Side-chain swaps in an antibody Fv against an Rhs element Vgr protein

The target is an Rhs element Vgr protein from Cytophagales, possibly a single domain of it: MEVGPGSTLILSEQAKKKPALYIGPGAQLVVKKGGTLELQPHTKVTIAGQLIVEEGAHFDRSPLAEVQQLGTDKLRAK

The starting Fv, with VH and VL each numbered sequentially: VH: QVQLQESGAEVMKPGASVKISCKATGYTFTRNYMEWVKQRPGHGLEWIGEINPKKQTAYYNEKFKGKATFTADTSSNTAYMQLSSLTSEDSAVYYCARLYLVEFYWGQGTTLTVSS VL: DIELTQSPATLSVTPGDSVSLSCRASQSIKNNLHWYQQKSHESPRLLIKYASQLASGIPSRFSGSGSGTDFTLSINSVETEDFGMYFCQQMTPNSLTFGGGTKLEIK

All structures here, and all gains, losses and ties in binding, are computed rather than measured.

The first variant carries VH Thr28→Ser in CDR-H1, where threonine only grazes target His58. The likely effect is that binding gets neither stronger nor weaker. Serine makes no lasting contact, suggesting that the lost methyl group matters little. The starting design remains the running best.

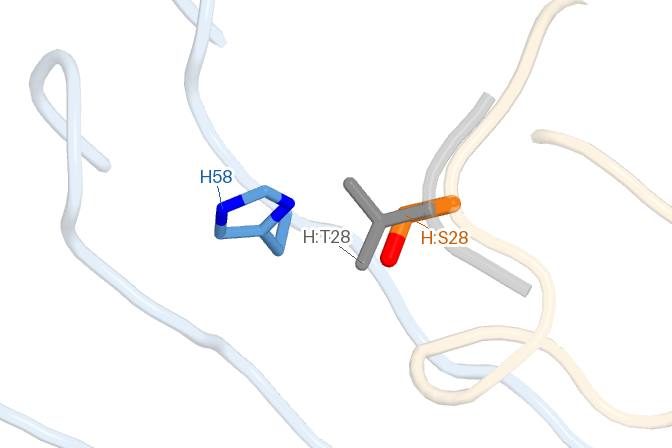
VH Thr28→Ser near target His58, with the old side chain gray, the new one orange and target residues blue. Here and below, any dashes link polar atoms that lie close in one sampled model; the text goes by what most predictions agree on, which may be fewer bonds.

VH Tyr100→Arg replaces a CDR-H3 ring that brushes target Val53, Ala57 and Phe59. Applied to this binder, it yields a predicted looser binder of the target. Arginine just reaches target Ala77, and its charge probably suits this nonpolar patch poorly. Tyrosine stays.

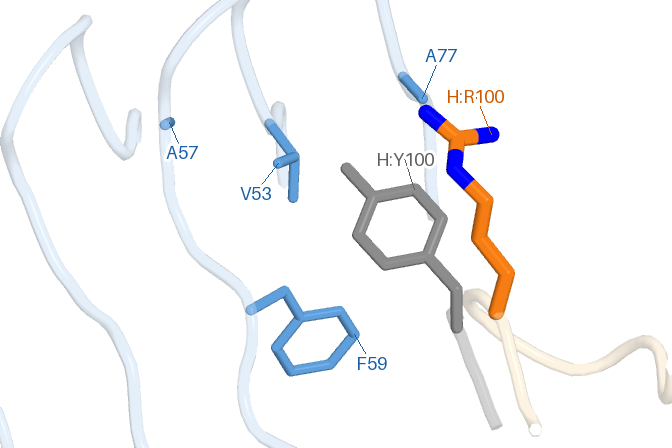
VH Tyr100→Arg with target Val53, Ala57, Phe59 and Ala77.

VL Ser95→Gly removes a CDR-L3 side chain at the edge of target Leu64. Predicted binding after the swap: unchanged, tentatively. Glycine keeps the faint contact, while VL Pro93 stops resting on target Glu66 at no evident cost. The serine side chain seems dispensable, but the swap is not adopted.

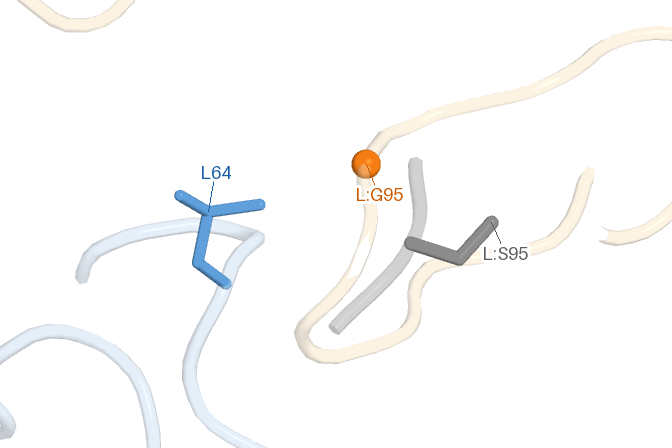
VL Ser95→Gly beside target Leu64.

VH Leu99→Ala shortens a CDR-H3 residue that lies against target Arg61 and Pro63. As long as it is included, the binder is expected to fall far short of the running best. Alanine holds only the proline. VH Asn32 gains a hydrogen bond to the target Phe59 backbone and VH Leu101 meets target Ala77, but these apparently cannot replace leucine's bulk. Leucine stays.

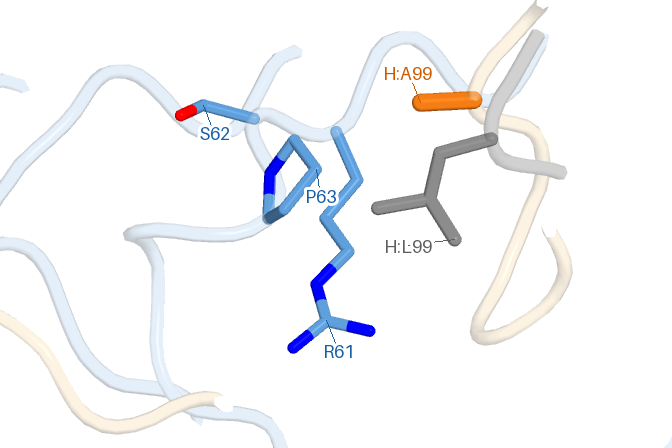
VH Leu99→Ala with target Arg61, Ser62 and Pro63.

VH Val102→Ile enlarges a CDR-H3 residue in faint contact with target Arg61. Modelled binding comes out about the same. Isoleucine skims target Arg61 and Leu75, while VH Glu50 settles against target Pro63 and VH Tyr100 against target Phe59. The extra carbon probably buries too little to matter, and the running best stands.

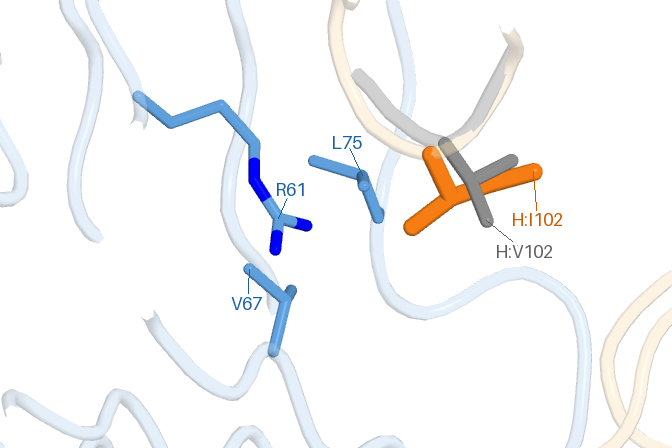
VH Val102→Ile with target Arg61, Val67 and Leu75.

VL Gln53→Leu alters a CDR-L2 residue lying loosely along target Gln69, Gly71, Thr72 and Asp73. In the prediction, this yields a looser binder. Leucine rests on target Thr72, but its side chain cannot form hydrogen bonds, a plausible drawback beside such a polar stretch. The swap is dropped.

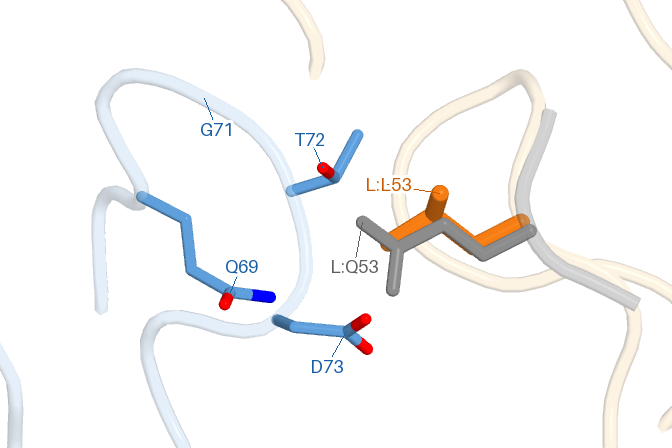
VL Gln53→Leu with target Gln69, Gly71, Thr72 and Asp73.

VH Tyr100→Trp returns to the ring that lightly touches target Val53, Ala57 and Phe59. Computed binding after the swap: improved, tentatively. Tryptophan packs against target Val53 and Phe59, so the larger ring appears to close a gap over the hydrophobic patch. This variant becomes the running best.

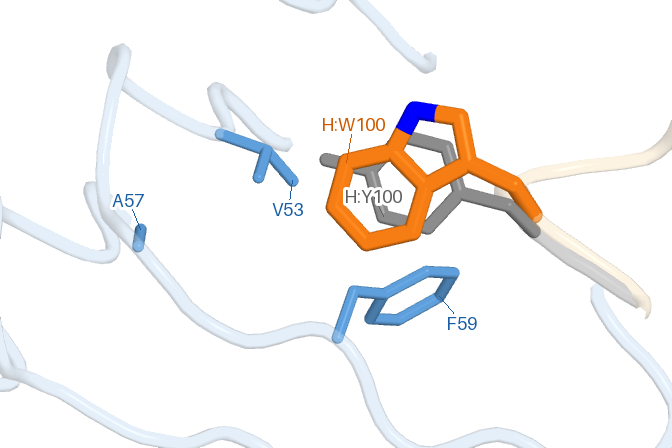
VH Tyr100→Trp with target Val53, Ala57 and Phe59.

VH Thr28→Met lengthens the CDR-H1 residue that grazes target His58. With it included, the binder is predicted to track the running best closely. Methionine does lie against the histidine, but a flexible side chain at the rim may gain little from such a contact. Threonine is retained.

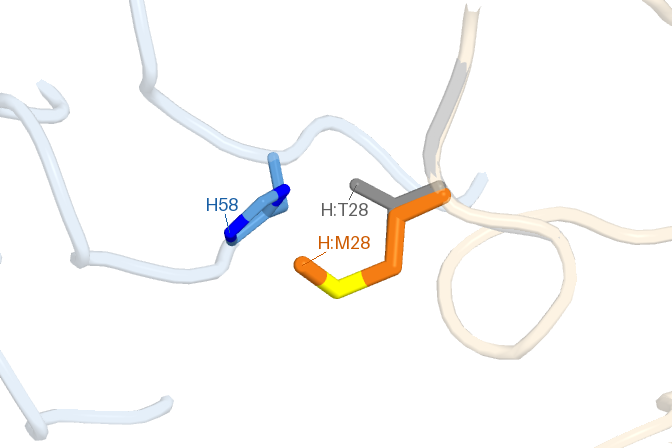
VH Thr28→Met beside target His58.

VL Pro93→Ser changes a CDR-L3 residue that sits against target His42 and Glu66 and hydrogen-bonds to that histidine through its backbone. The predicted effect is that binding gets stronger. The serine backbone bonds to target Glu66 instead. New packing joins VL Thr92 to target Glu66, VL Asn94 to target His42 and VH Tyr33 to target Pro41, although VL Lys30 loses a salt bridge to target Glu66. Freed from the proline ring, the loop may settle more closely. The swap is carried forward.

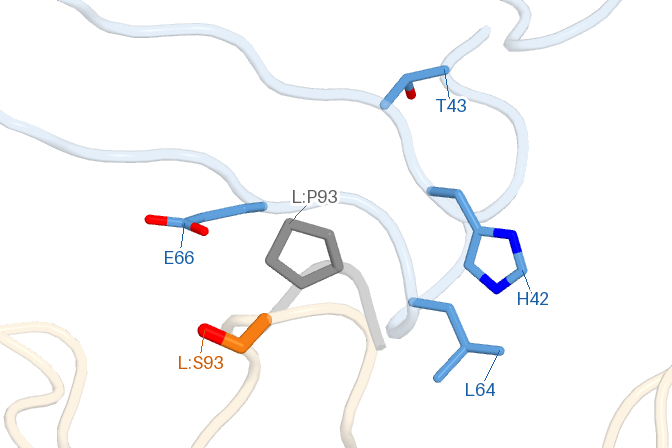
VL Pro93→Ser with target His42, Thr43, Leu64 and Glu66.

VL Tyr50→Lys replaces a CDR-L2 residue that hydrogen-bonds to the target Val67 backbone and leans on target Gln69. It yields a much looser binder in the model. Lysine scarcely reaches either residue, VL Asn31 loses its hydrogen bonds to target Gln68 and Gln69, and VH Leu101 trades target Val53 for Ala77. A new bond from the VL Ser93 backbone to target His42 does not compensate. Tyrosine probably steadies VL along this target strand, and it stays.

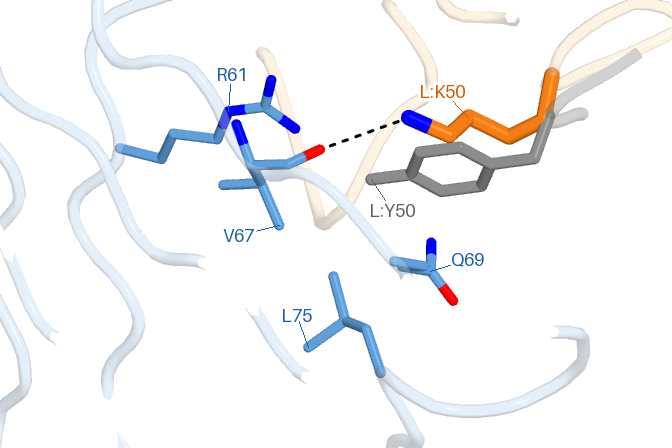
VL Tyr50→Lys with target Arg61, Val67, Gln69 and Leu75.

VH Thr28→Ala trims the residue at the fringe of target His58. Expected binding after the swap: unchanged, tentatively. Alanine has no stable contact with the target. With serine and methionine also neutral, this position seems to contribute little, and the running best is unaltered.

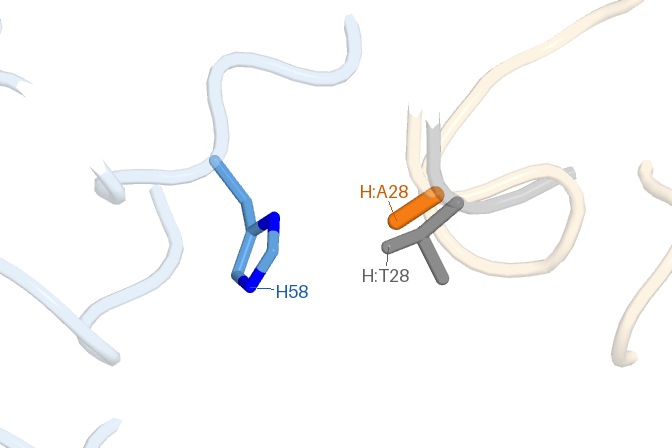
VH Thr28→Ala beside target His58.

VH Val102→Asp puts a charge where valine brushes target Arg61 and Leu75. As long as it is included, the binder is predicted to underperform the running best. Aspartate hydrogen-bonds to target Gln69, but VL Gln53 loses its own bond to that residue, and VL Thr92 and Asn94 lose their packing. The new bond may merely displace another while costing the carboxylate some of its water. Valine stays.

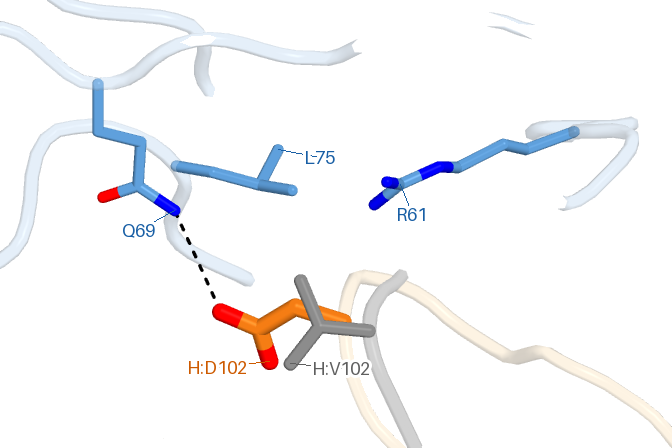
VH Val102→Asp with target Arg61, Gln69 and Leu75.

VH Leu101→Tyr changes a CDR-H3 residue nestled among target Val53, Phe59 and Leu75, its backbone hydrogen-bonded to target Arg61. The computed effect is that binding gets much weaker. Tyrosine keeps these contacts except target Val53, and adds packing on target Val67 and a hydrogen bond to target Gln69. VH Trp100 and VL Gln53 gain contacts, while VH Phe104, VL Lys30 and VL Thr92 come away from target Pro63, Gln68 and Glu66, respectively. The ring may be too large to fit without shifting the interface, and leucine is kept.

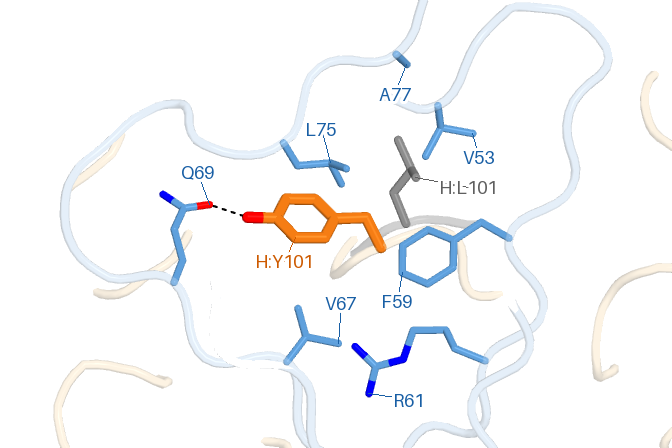
VH Leu101→Tyr with target Val53, Phe59, Arg61, Val67, Gln69 and Leu75.

VH Trp100→Thr removes the ring that covers target Val53 and Phe59. Applied to this binder, it is expected to yield a far looser one. Threonine makes no lasting contact, and VH Tyr33, VL Gln53 and VL Thr92 lose interactions with target Asp60, Gln69 and Glu66, respectively. It is probably too short to reach the hydrophobic patch. Tryptophan stays.

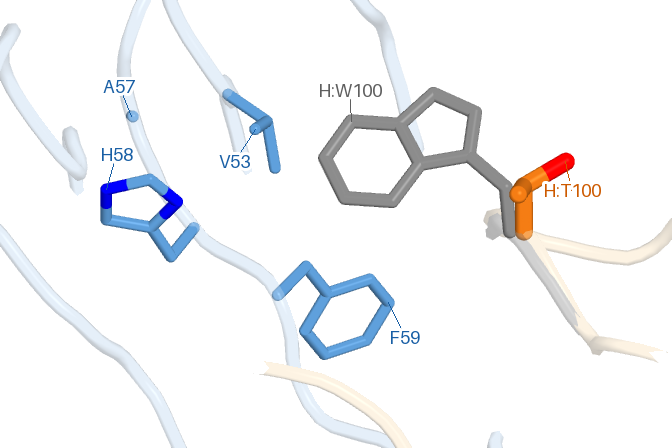
VH Trp100→Thr with target Val53, Ala57, His58 and Phe59.

VH Tyr59→Ser shrinks a CDR-H2 residue that rests on target His42 and Leu64 and hydrogen-bonds to the histidine. Predicted binding after the swap: unchanged, tentatively. Serine loses all of this, while VH Tyr33 exchanges packing on target Pro41 for a backbone hydrogen bond to target Asp60. The contacts do not clearly explain the tie, and the swap is not kept.

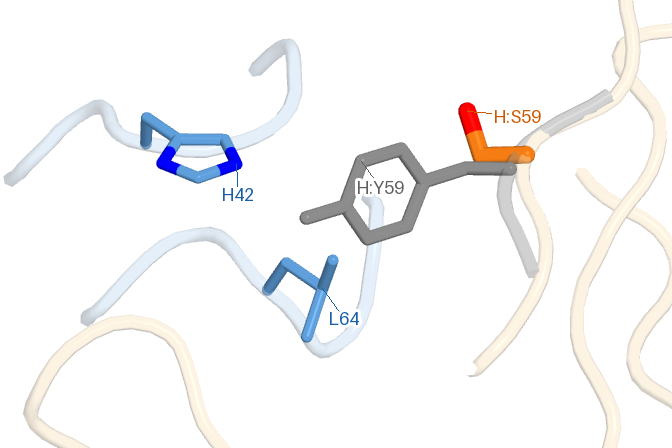
VH Tyr59→Ser with target His42 and Leu64.

VL Thr92→Ile alters a CDR-L3 residue lying against target Glu66. With it included, the binder is predicted to trail the running best by a wide margin. Isoleucine lies against the same glutamate, so the contacts leave the drop unexplained. A larger, nonpolar group may be unwelcome beside the charge. Threonine stays.

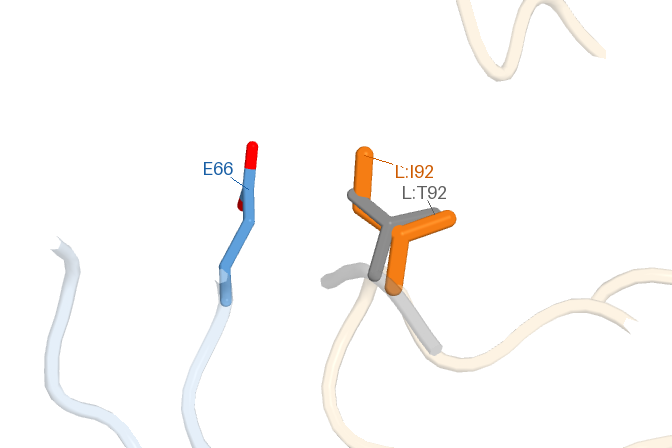
VL Thr92→Ile beside target Glu66.

VL Gln53→Glu changes a residue that by now rests on target Thr72 and hydrogen-bonds to target Gln69 and the target Asp73 backbone. The expected effect is that binding gets stronger. Glutamate keeps all these contacts, though it brings a like charge near target Asp73. The contacts alone do not explain the gain, but a carboxylate may accept the hydrogen bonds more strongly than an amide. This variant becomes the running best.

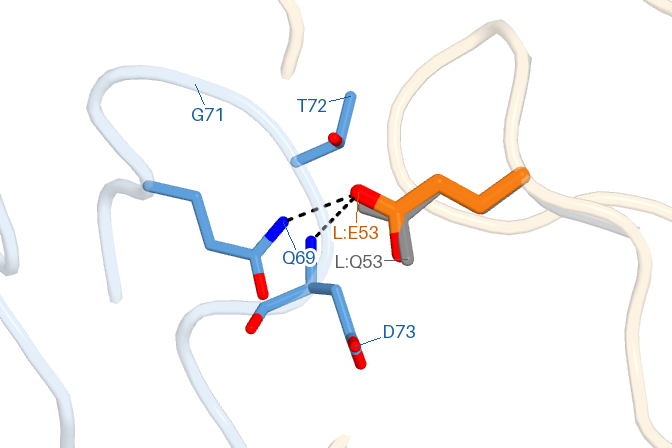
VL Gln53→Glu with target Gln69, Gly71, Thr72 and Asp73.

VH Leu99→Thr puts a smaller, more polar residue where leucine presses on target Arg61 and Pro63. The swap yields a predicted looser binder. Threonine only skims both, and like alanine it probably lacks the reach to fill this space. Leucine is retained.

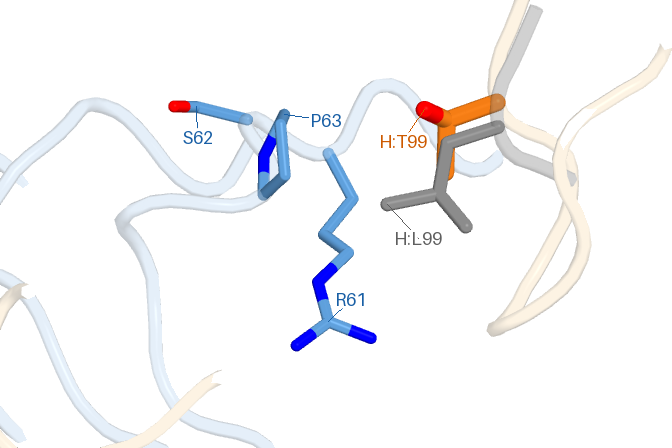
VH Leu99→Thr with target Arg61, Ser62 and Pro63.

The best design overall combines VH Tyr100→Trp / VL Gln53→Glu / VL Pro93→Ser. It is predicted to bind far better than the start, with a confidently modelled interface.

Its sequence: VH: QVQLQESGAEVMKPGASVKISCKATGYTFTRNYMEWVKQRPGHGLEWIGEINPKKQTAYYNEKFKGKATFTADTSSNTAYMQLSSLTSEDSAVYYCARLWLVEFYWGQGTTLTVSS VL: DIELTQSPATLSVTPGDSVSLSCRASQSIKNNLHWYQQKSHESPRLLIKYASELASGIPSRFSGSGSGTDFTLSINSVETEDFGMYFCQQMTSNSLTFGGGTKLEIK

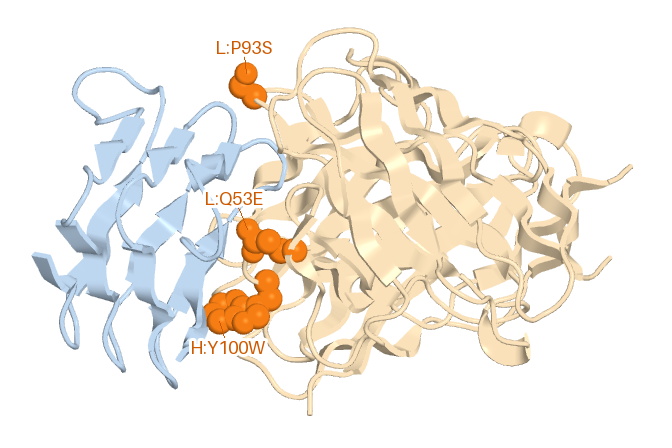
The final complex, with the target pale blue, the binder pale orange and side chains that differ from the start as orange spheres.

Against this target, the predictions favor a hydrophobic CDR-H3 with carefully sized side chains. VH Leu99 spans target Arg61 and Pro63, VH Trp100 covers target Val53 and Phe59, and VH Leu101 fits among target Val53, Phe59, Leu75 and Ala77. Along the target stretch from Glu66 to Asp73, they favor residues able to hydrogen-bond: tyrosine at VL 50, glutamate at VL 53, threonine at VL 92 and serine rather than proline at VL 93. Other modelled contacts, including those of VH Tyr33, VH Glu50 and VL Asn31, are untested by swaps. VH 28, VH 59 and VL 95 tolerate the replacements tried but gain nothing from them.

The predictions argue against shrinking VH 99 or VH 100, placing tyrosine at VH 101, and putting nonpolar side chains at VL 53 or VL 92. Charge appears to depend on its setting: glutamate is favored at VL 53 beside the target's polar loop, while arginine at VH 100, aspartate at VH 102 and lysine at VL 50 are best avoided.